User: How can a small protein grip a site that combines a β-strand edge, nonpolar side chains and several arginines and histidines? The target is a bacterial DUF4262 domain-containing protein, and its partner is a 65-residue minibinder.

Target: MADRQTHRDETVAEHIQRYGWHCLHVQPEHPDQVPFSYTIGFNQCHQAPEVMVFNMPRDRAHALLSACAAMLAEGHRIQPGIRNGDVLSGGYDVIFKRVDPRFHREYLGMALRHAPETPLDAVVMFLPDADHRYPWEDGYAYVDVSEALGIVQQRSQGQPL

Starting binder: NGYAITTQISVPVYAKDKDGKEIEVEVDAEFIETVDENGNTRTEMNLYSDSEEAIEKARKILEAQ

Computed backbone of the complex, before any changes:
């Protein structure tokens, strides 16, 4: 019903106003898919892309995205394709890659509804393995994020986005 | 600091369309957890579908767990 959808959208807006962002965790419909999470409110509150993370348990995904929120609140910026040491501890860097806009509707529906008059900007956060390798590198030994690699913008081999 | 997190799950159920034909309808279930600055938690479950029959069936499934 339209009343439920209006309440849904107003609730998200209230959370962004109060906490600076809202976290959405999406469980997969099928057992061969992975869960994903994303932020709503980073565009509005930090002039920064919304951040996605794939194949993490709910509480870990929330902790990772909260670390991104804290990084942005401290005045750091997200630079796609560049190692970022301001999210993880222990000398580990994340790398953000821009989501191809053709996947915004499929993955980022709640973020699109929140600010439909504003072009959405979004990135996926990729985590290294214990040996500081990333999912696109040979020998990567962490969670399977092949789905995320399929929705980020592609560049000539060897060039970051 | 306080925070809010929504967990979204799709719940398939069978419900009649406007012509009386039984179809499979996916109901969006959202579980919202908010934690205020003092650590007080609140949770709520919201169900979304154009079909009230589908909503009620999904509610029964989820509340039986």
């Amino acid at each position: 019903m339209a009343d439920r959808q209006t309440h849904r959208d107003e609730t998200v807006a209230e959370h962004i106003q109060r906490y600076g962002w809202h976290c959405l965790h999406v469980q997969p419909e099928h057992p061969d898919q992975v869960p994903f999470s994303y932020t709503i409110g980073f565009n509005q509150c930090h002039q920064a892309p919304e951040v996605m993370v794939f194949n993490m348990p709910r509480d870990r995904a929330h902790a990772l995205l909260s670390a991104c929120a804290a990084m942005l609140a401290e005045g750091h910026r997200i630079q796609p394709g560049i190692r970022n040491g301001d999210v993880l501890s222990g000398g580990y860097d994340v790398i953000f890659k821009r989501v191809d806009p053709r996947f915004h509707r499929e993955y980022l529906g709640m973020a699109l509804r929140h600010a439909p008059e504003t072009p959405l900007d979004a990135v996926v956060m990729f985590l290294p393995d214990a040996d500081h390798r990333y999912p696109w590198e040979d020998g990567y030994a962490y969670v399977d994020v092949s789905e995320a690699l399929g929705i980020v913008q592609q560049r000539s081999q060897g060039q970051p986005l | 600091n306080g925070y809010a997190i929504t967990t979204q799950i799709s719940v398939p159920v069978y419900a009649k369309d406007k012509d009386g034909k039984e179809i499979e309808v996916e109901v969006d279930a959202e579980f919202i957890e908010t934690v205020d600055e003092n650590g007080n938690t609140r949770t709520e479950m919201n169900l979304y579908s154009d079909s009230e029959e589908a909503i009620e069936k999904a509610r029964k499934i989820l509340e039986a767990q």

Reply: The binder's first strand pairs with the target's backbone at C23, H25 and Q27, while acidic side chains meet target R4, R8 and R58. All structures and binding outcomes here are computed, not measured. Each variant alters the best binder so far, called the template.

User: Could you check whether G2->A + E44->L gives the target a stronger partner?

Reply: No, a far weaker one is predicted. Binder G2 and E44 only graze target Y19 and H7, respectively, yet the variant has no reliable placement. Such light contacts don't explain the loss.

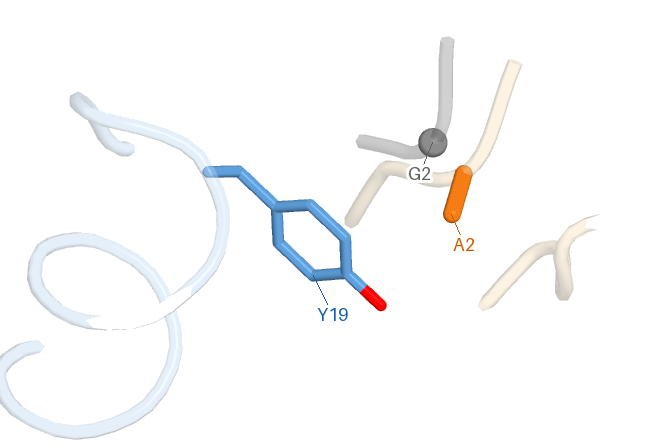
G2->A is shown near target Y19, with the old residue gray, the new one orange and the target blue. Only one of the repeated predictions is pictured each time, with dashes for its possible hydrogen bonds; some don't hold up in repeat predictions, and the text doesn't count them.

User: Is I9->R + E30->D likely to make the binder stickier?

Reply: Yes, it is predicted to be stickier and becomes the template. Binder R9 rests against target Q27, as isoleucine does. The shorter D30 keeps the salt bridge to target R8 but gives up packing there, which binder D28 takes on. The acids may fit that arginine better, though neither substitution is tested alone.

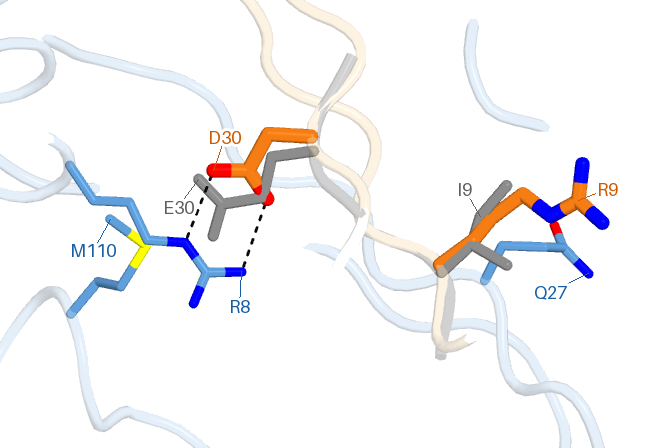
I9->R + E30->D is shown with target R8, Q27 and M110.

User: Is A4->E + T7->W a stronger or weaker binder than the template?

Reply: Far weaker in the prediction, with no dependable pose. Binder A4 nestles against target H15 and Y19, and binder T7 hydrogen-bonds to target R58. Larger side chains may crowd the paired strands.

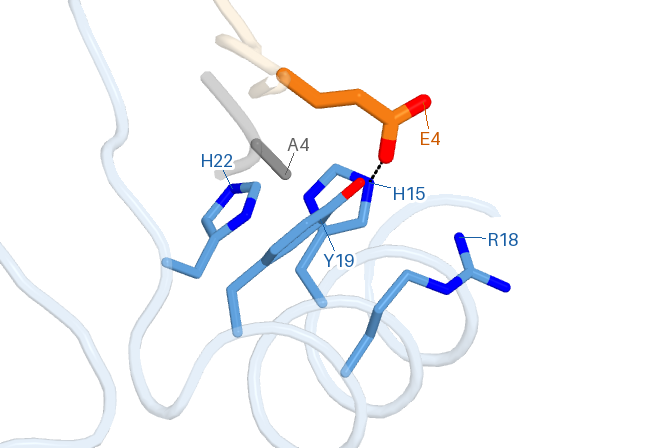
A4->E is shown with target H15, R18, Y19 and H22.

User: Which binds more tightly, G2->P + D30->E or the template?

Reply: The template, by a wide predicted margin. Proline adds packing on target Y19, and glutamate still bridges to target R8 while replacing binder D28 in packing against it. Binder T7 and E37 lose their links to target R58 and R18, which may outweigh the gains.

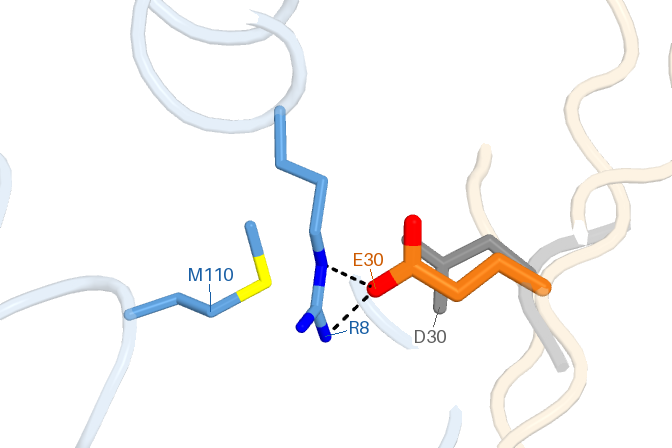
D30->E is shown with target R8 and M110.

User: Does D30->E + E37->L give the target a stronger partner?

Reply: No, a much weaker one is expected. Binder E30 retains the bridge to target R8, but leucine cannot keep the one to target R18, and binder T7 again loses its hydrogen bond. Both variants restoring E30 also lose the R18 bridge, so the blame remains unclear.

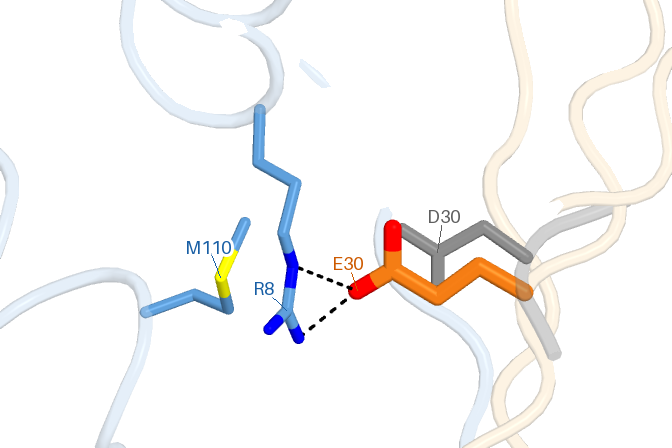
D30->E appears beside target R8 and M110.

User: Is S10->H + D28->Y likely to be stickier?

Reply: No, it is modelled as less sticky. Histidine only brushes target V26 and E29, while tyrosine forfeits binder D28's packing and salt bridge with target R8. Removing a charge partner from that arginine is a plausible cost.

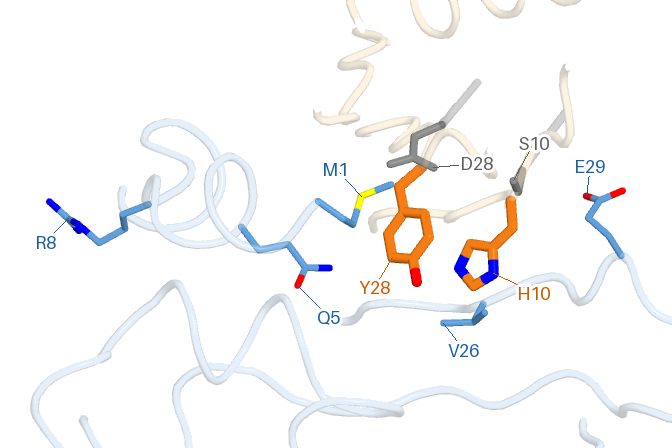
S10->H + D28->Y is shown with target R8, V26 and E29.

User: Which better describes E26->P + I55->K, stronger or weaker?

Reply: Neither; predicted binding is about equal, and the template stays. Binder position 26 makes no lasting contact either way, and lysine loses only isoleucine's faint touch on target R4.

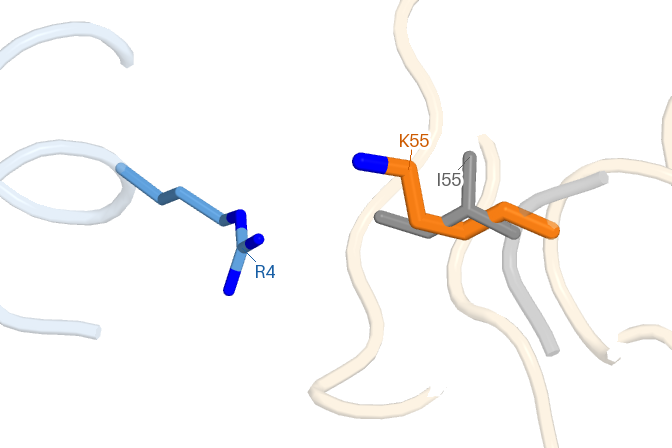
I55->K is shown with target R4.

User: Compare I32->H with the template: which binds more tightly?

Reply: The template, according to the prediction. Histidine packs more closely than isoleucine against target T11 and H15, but binder T7 and E37 lose their polar links to target R58 and R18. Accommodating the ring may disturb the fit elsewhere.

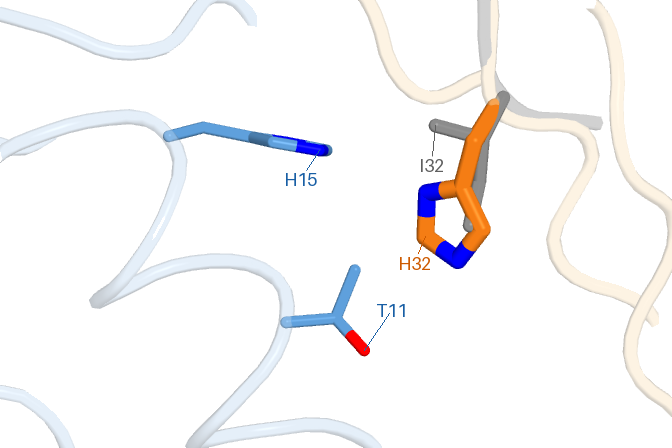
I32->H is shown with target T11 and H15.

User: Could you check whether T6->Q makes a stronger partner?

Reply: Yes, it is predicted to be stronger and is carried forward. Glutamine preserves threonine's backbone pairing, hydrogen bond to target H22 and packing on target L24, and also lies against H22. Its longer reach apparently outweighs losses elsewhere, including binder T7's bond to target R58, so that bond seems dispensable.

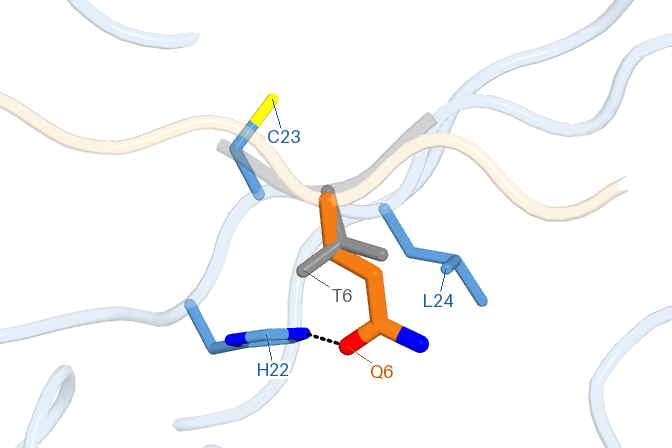
T6->Q is shown with target H22, C23 and L24.

User: Should Q8->R + E52->Y make the binder stickier?

Reply: No, it is computed to be far less sticky, with no trustworthy pose. Binder Q8 pairs with the target strand, and binder E52 forms a salt bridge with target R4. Adding a positive charge and removing an acid probably suits this arginine-rich site poorly.

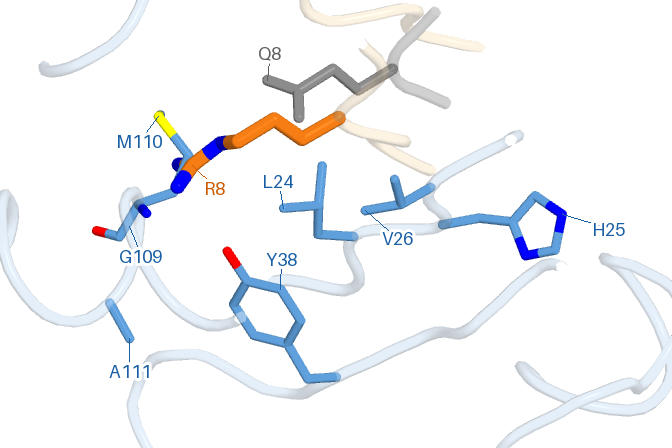
Q8->R is overlaid on the template's pose near target L24, H25, V26 and M110.

User: Is R9->E + S10->W stronger or weaker than the template?

Reply: Much weaker by prediction, and it cannot be placed with confidence. Binder R9 leans on target Q27, and binder S10 skims target E29. Glutamate might repel E29, or tryptophan might be too bulky.

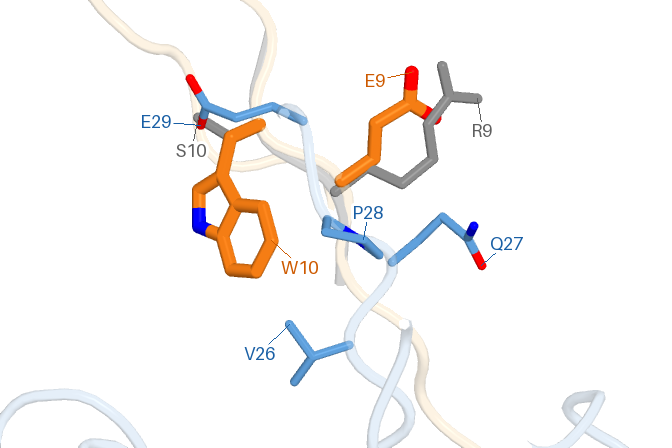
R9->E + S10->W is overlaid on the template's pose near target V26, Q27, P28 and E29.

User: Which holds on more tightly, Y3->W + Y48->R or the template?

Reply: The template is predicted to, by far. Binder Y3 lies against target H62, and binder Y48 against target R4 and R8, whereas the variant finds no convincing pose. Repulsion between arginines is plausible, though tryptophan could also contribute.

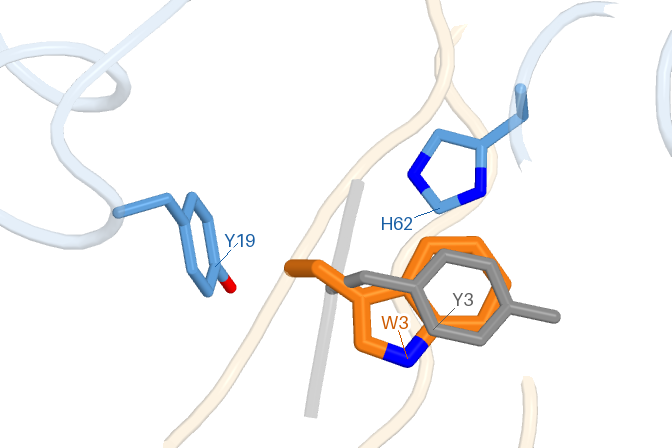
Y3->W is overlaid on the template's pose near target Y19 and H62.

User: Does I5->Q + I55->F give the target a stronger partner?

Reply: No, a far weaker one in the model. Glutamine keeps isoleucine's contacts with target R58 and H62 and also meets C23, while phenylalanine loses the light touch on target R4. The binder shifts, and its D28 stops packing on target R8. A polar amide may be a poor replacement for nonpolar packing.

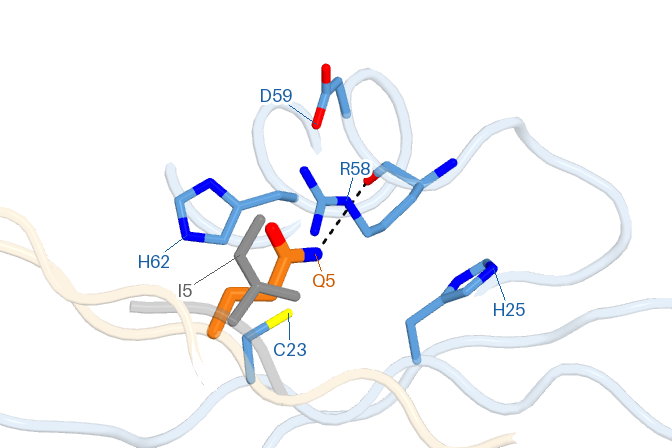
I5->Q is shown with target C23, R58 and H62.

User: Is Q8->I + S10->Y likely to make the binder stickier?

Reply: Yes, it is predicted to be stickier and becomes the template. Isoleucine keeps the backbone bonds to target H25 and Q27 and adds packing on L24 and M110. Tyrosine reaches target V26, and binder R9 now lies against target E29. Covering nonpolar surface probably helps, though the credit cannot be divided.

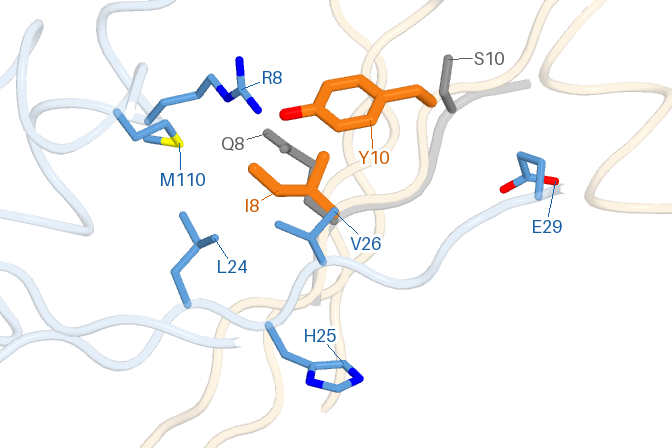
Q8->I + S10->Y is shown with target L24, V26, E29 and M110.

User: Which better describes T7->P, stronger or weaker?

Reply: Far weaker, as modelled, with no reliable pose. Binder T7 only grazes target H25, Q27 and R58, but it sits in the middle of the pairing strand. Proline lacks a backbone NH and restricts the chain's angles, so it probably distorts the sheet.

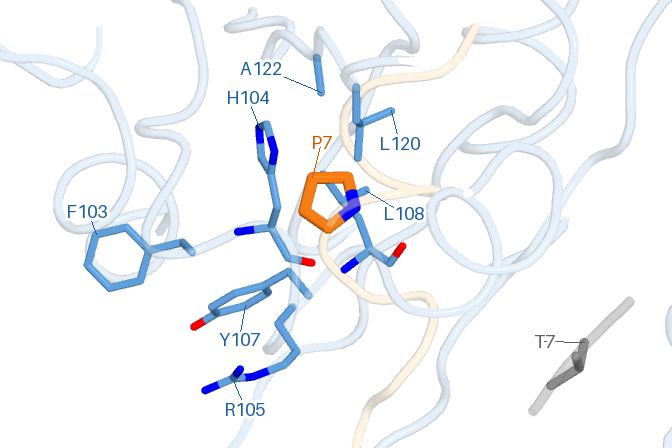
T7->P is overlaid on the template's pose, with target F103, H104, Y107 and L108 among the residues drawn.

User: Compare E44->L alone with the template: which binds more tightly?

Reply: The template, by a large computed margin. Here binder E44 hydrogen-bonds to target H7, which leucine's side chain cannot do, and the variant has no dependable placement. This suggests that the position needs polarity, and that leucine could also account for the earlier result with G2->A.

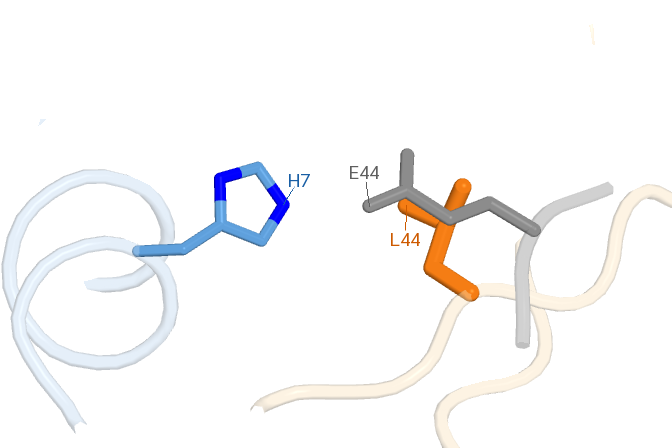
E44->L is overlaid on the template's pose near target H7.

User: Could you check whether Q6->T + R9->I makes a stronger partner?

Reply: No, a weaker one is predicted. Threonine keeps the hydrogen bonds but loses packing on target H22 and M110, while isoleucine loses the salt bridge to target E29. Binder A4 and T7 regain hydrogen bonds, apparently without making up the difference.

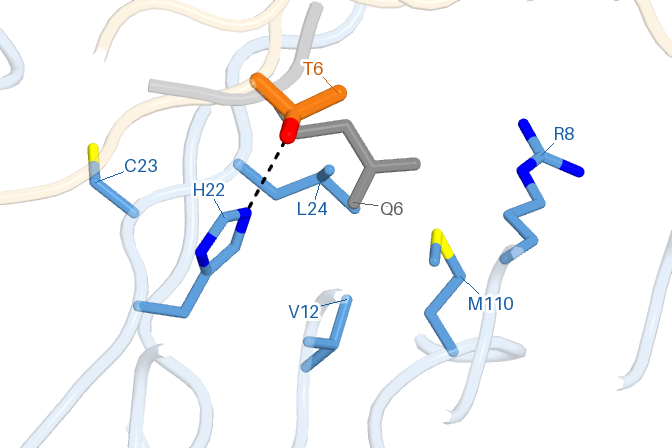
Q6->T is shown with target H22, C23, L24 and M110.

User: Which design comes out best, and what does this target want?

Reply: The best carries T6->Q + Q8->I + I9->R + S10->Y + E30->D and is predicted to bind far better than the start, with a confidently modelled interface.

Final binder: NGYAIQTIRYVPVYAKDKDGKEIEVEVDADFIETVDENGNTRTEMNLYSDSEEAIEKARKILEAQ

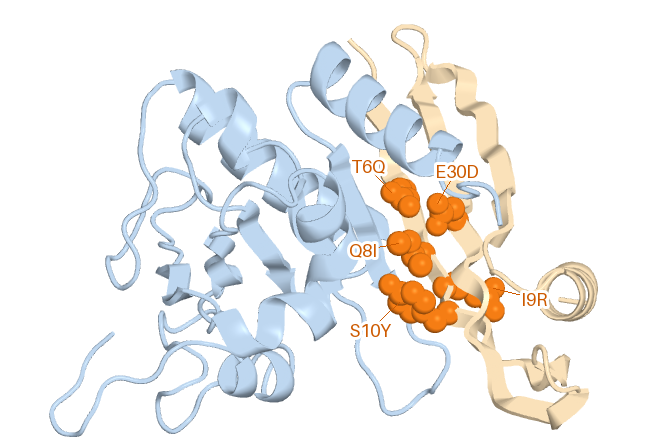
The final complex shows the target in pale blue and the binder in pale orange, with substituted side chains as orange spheres.

The predictions favor an unbroken binder strand paired with target C23, H25 and Q27. Along it, they favor a long polar Q6 against target H22, nonpolar I8 and aromatic Y10 over target L24, M110 and V26, and positive R9 beside target E29. The binder retains aromatic Y3, small A4 and nonpolar I5 against the target's helices.

Beyond that strand, the favored binder offers acids: D28 and D30 to target R8, E33 to target R58, E52 to target R4, and E44 to target H7. Binder Y48 adds packing against target R4 and R8.

Single substitutions argue against proline at binder position 7, histidine at 32 and leucine at 44. Paired ones suggest, less certainly, avoiding bulk at 4 and 7, polarity at 5, and lost acids or added positive charge near the target's arginines.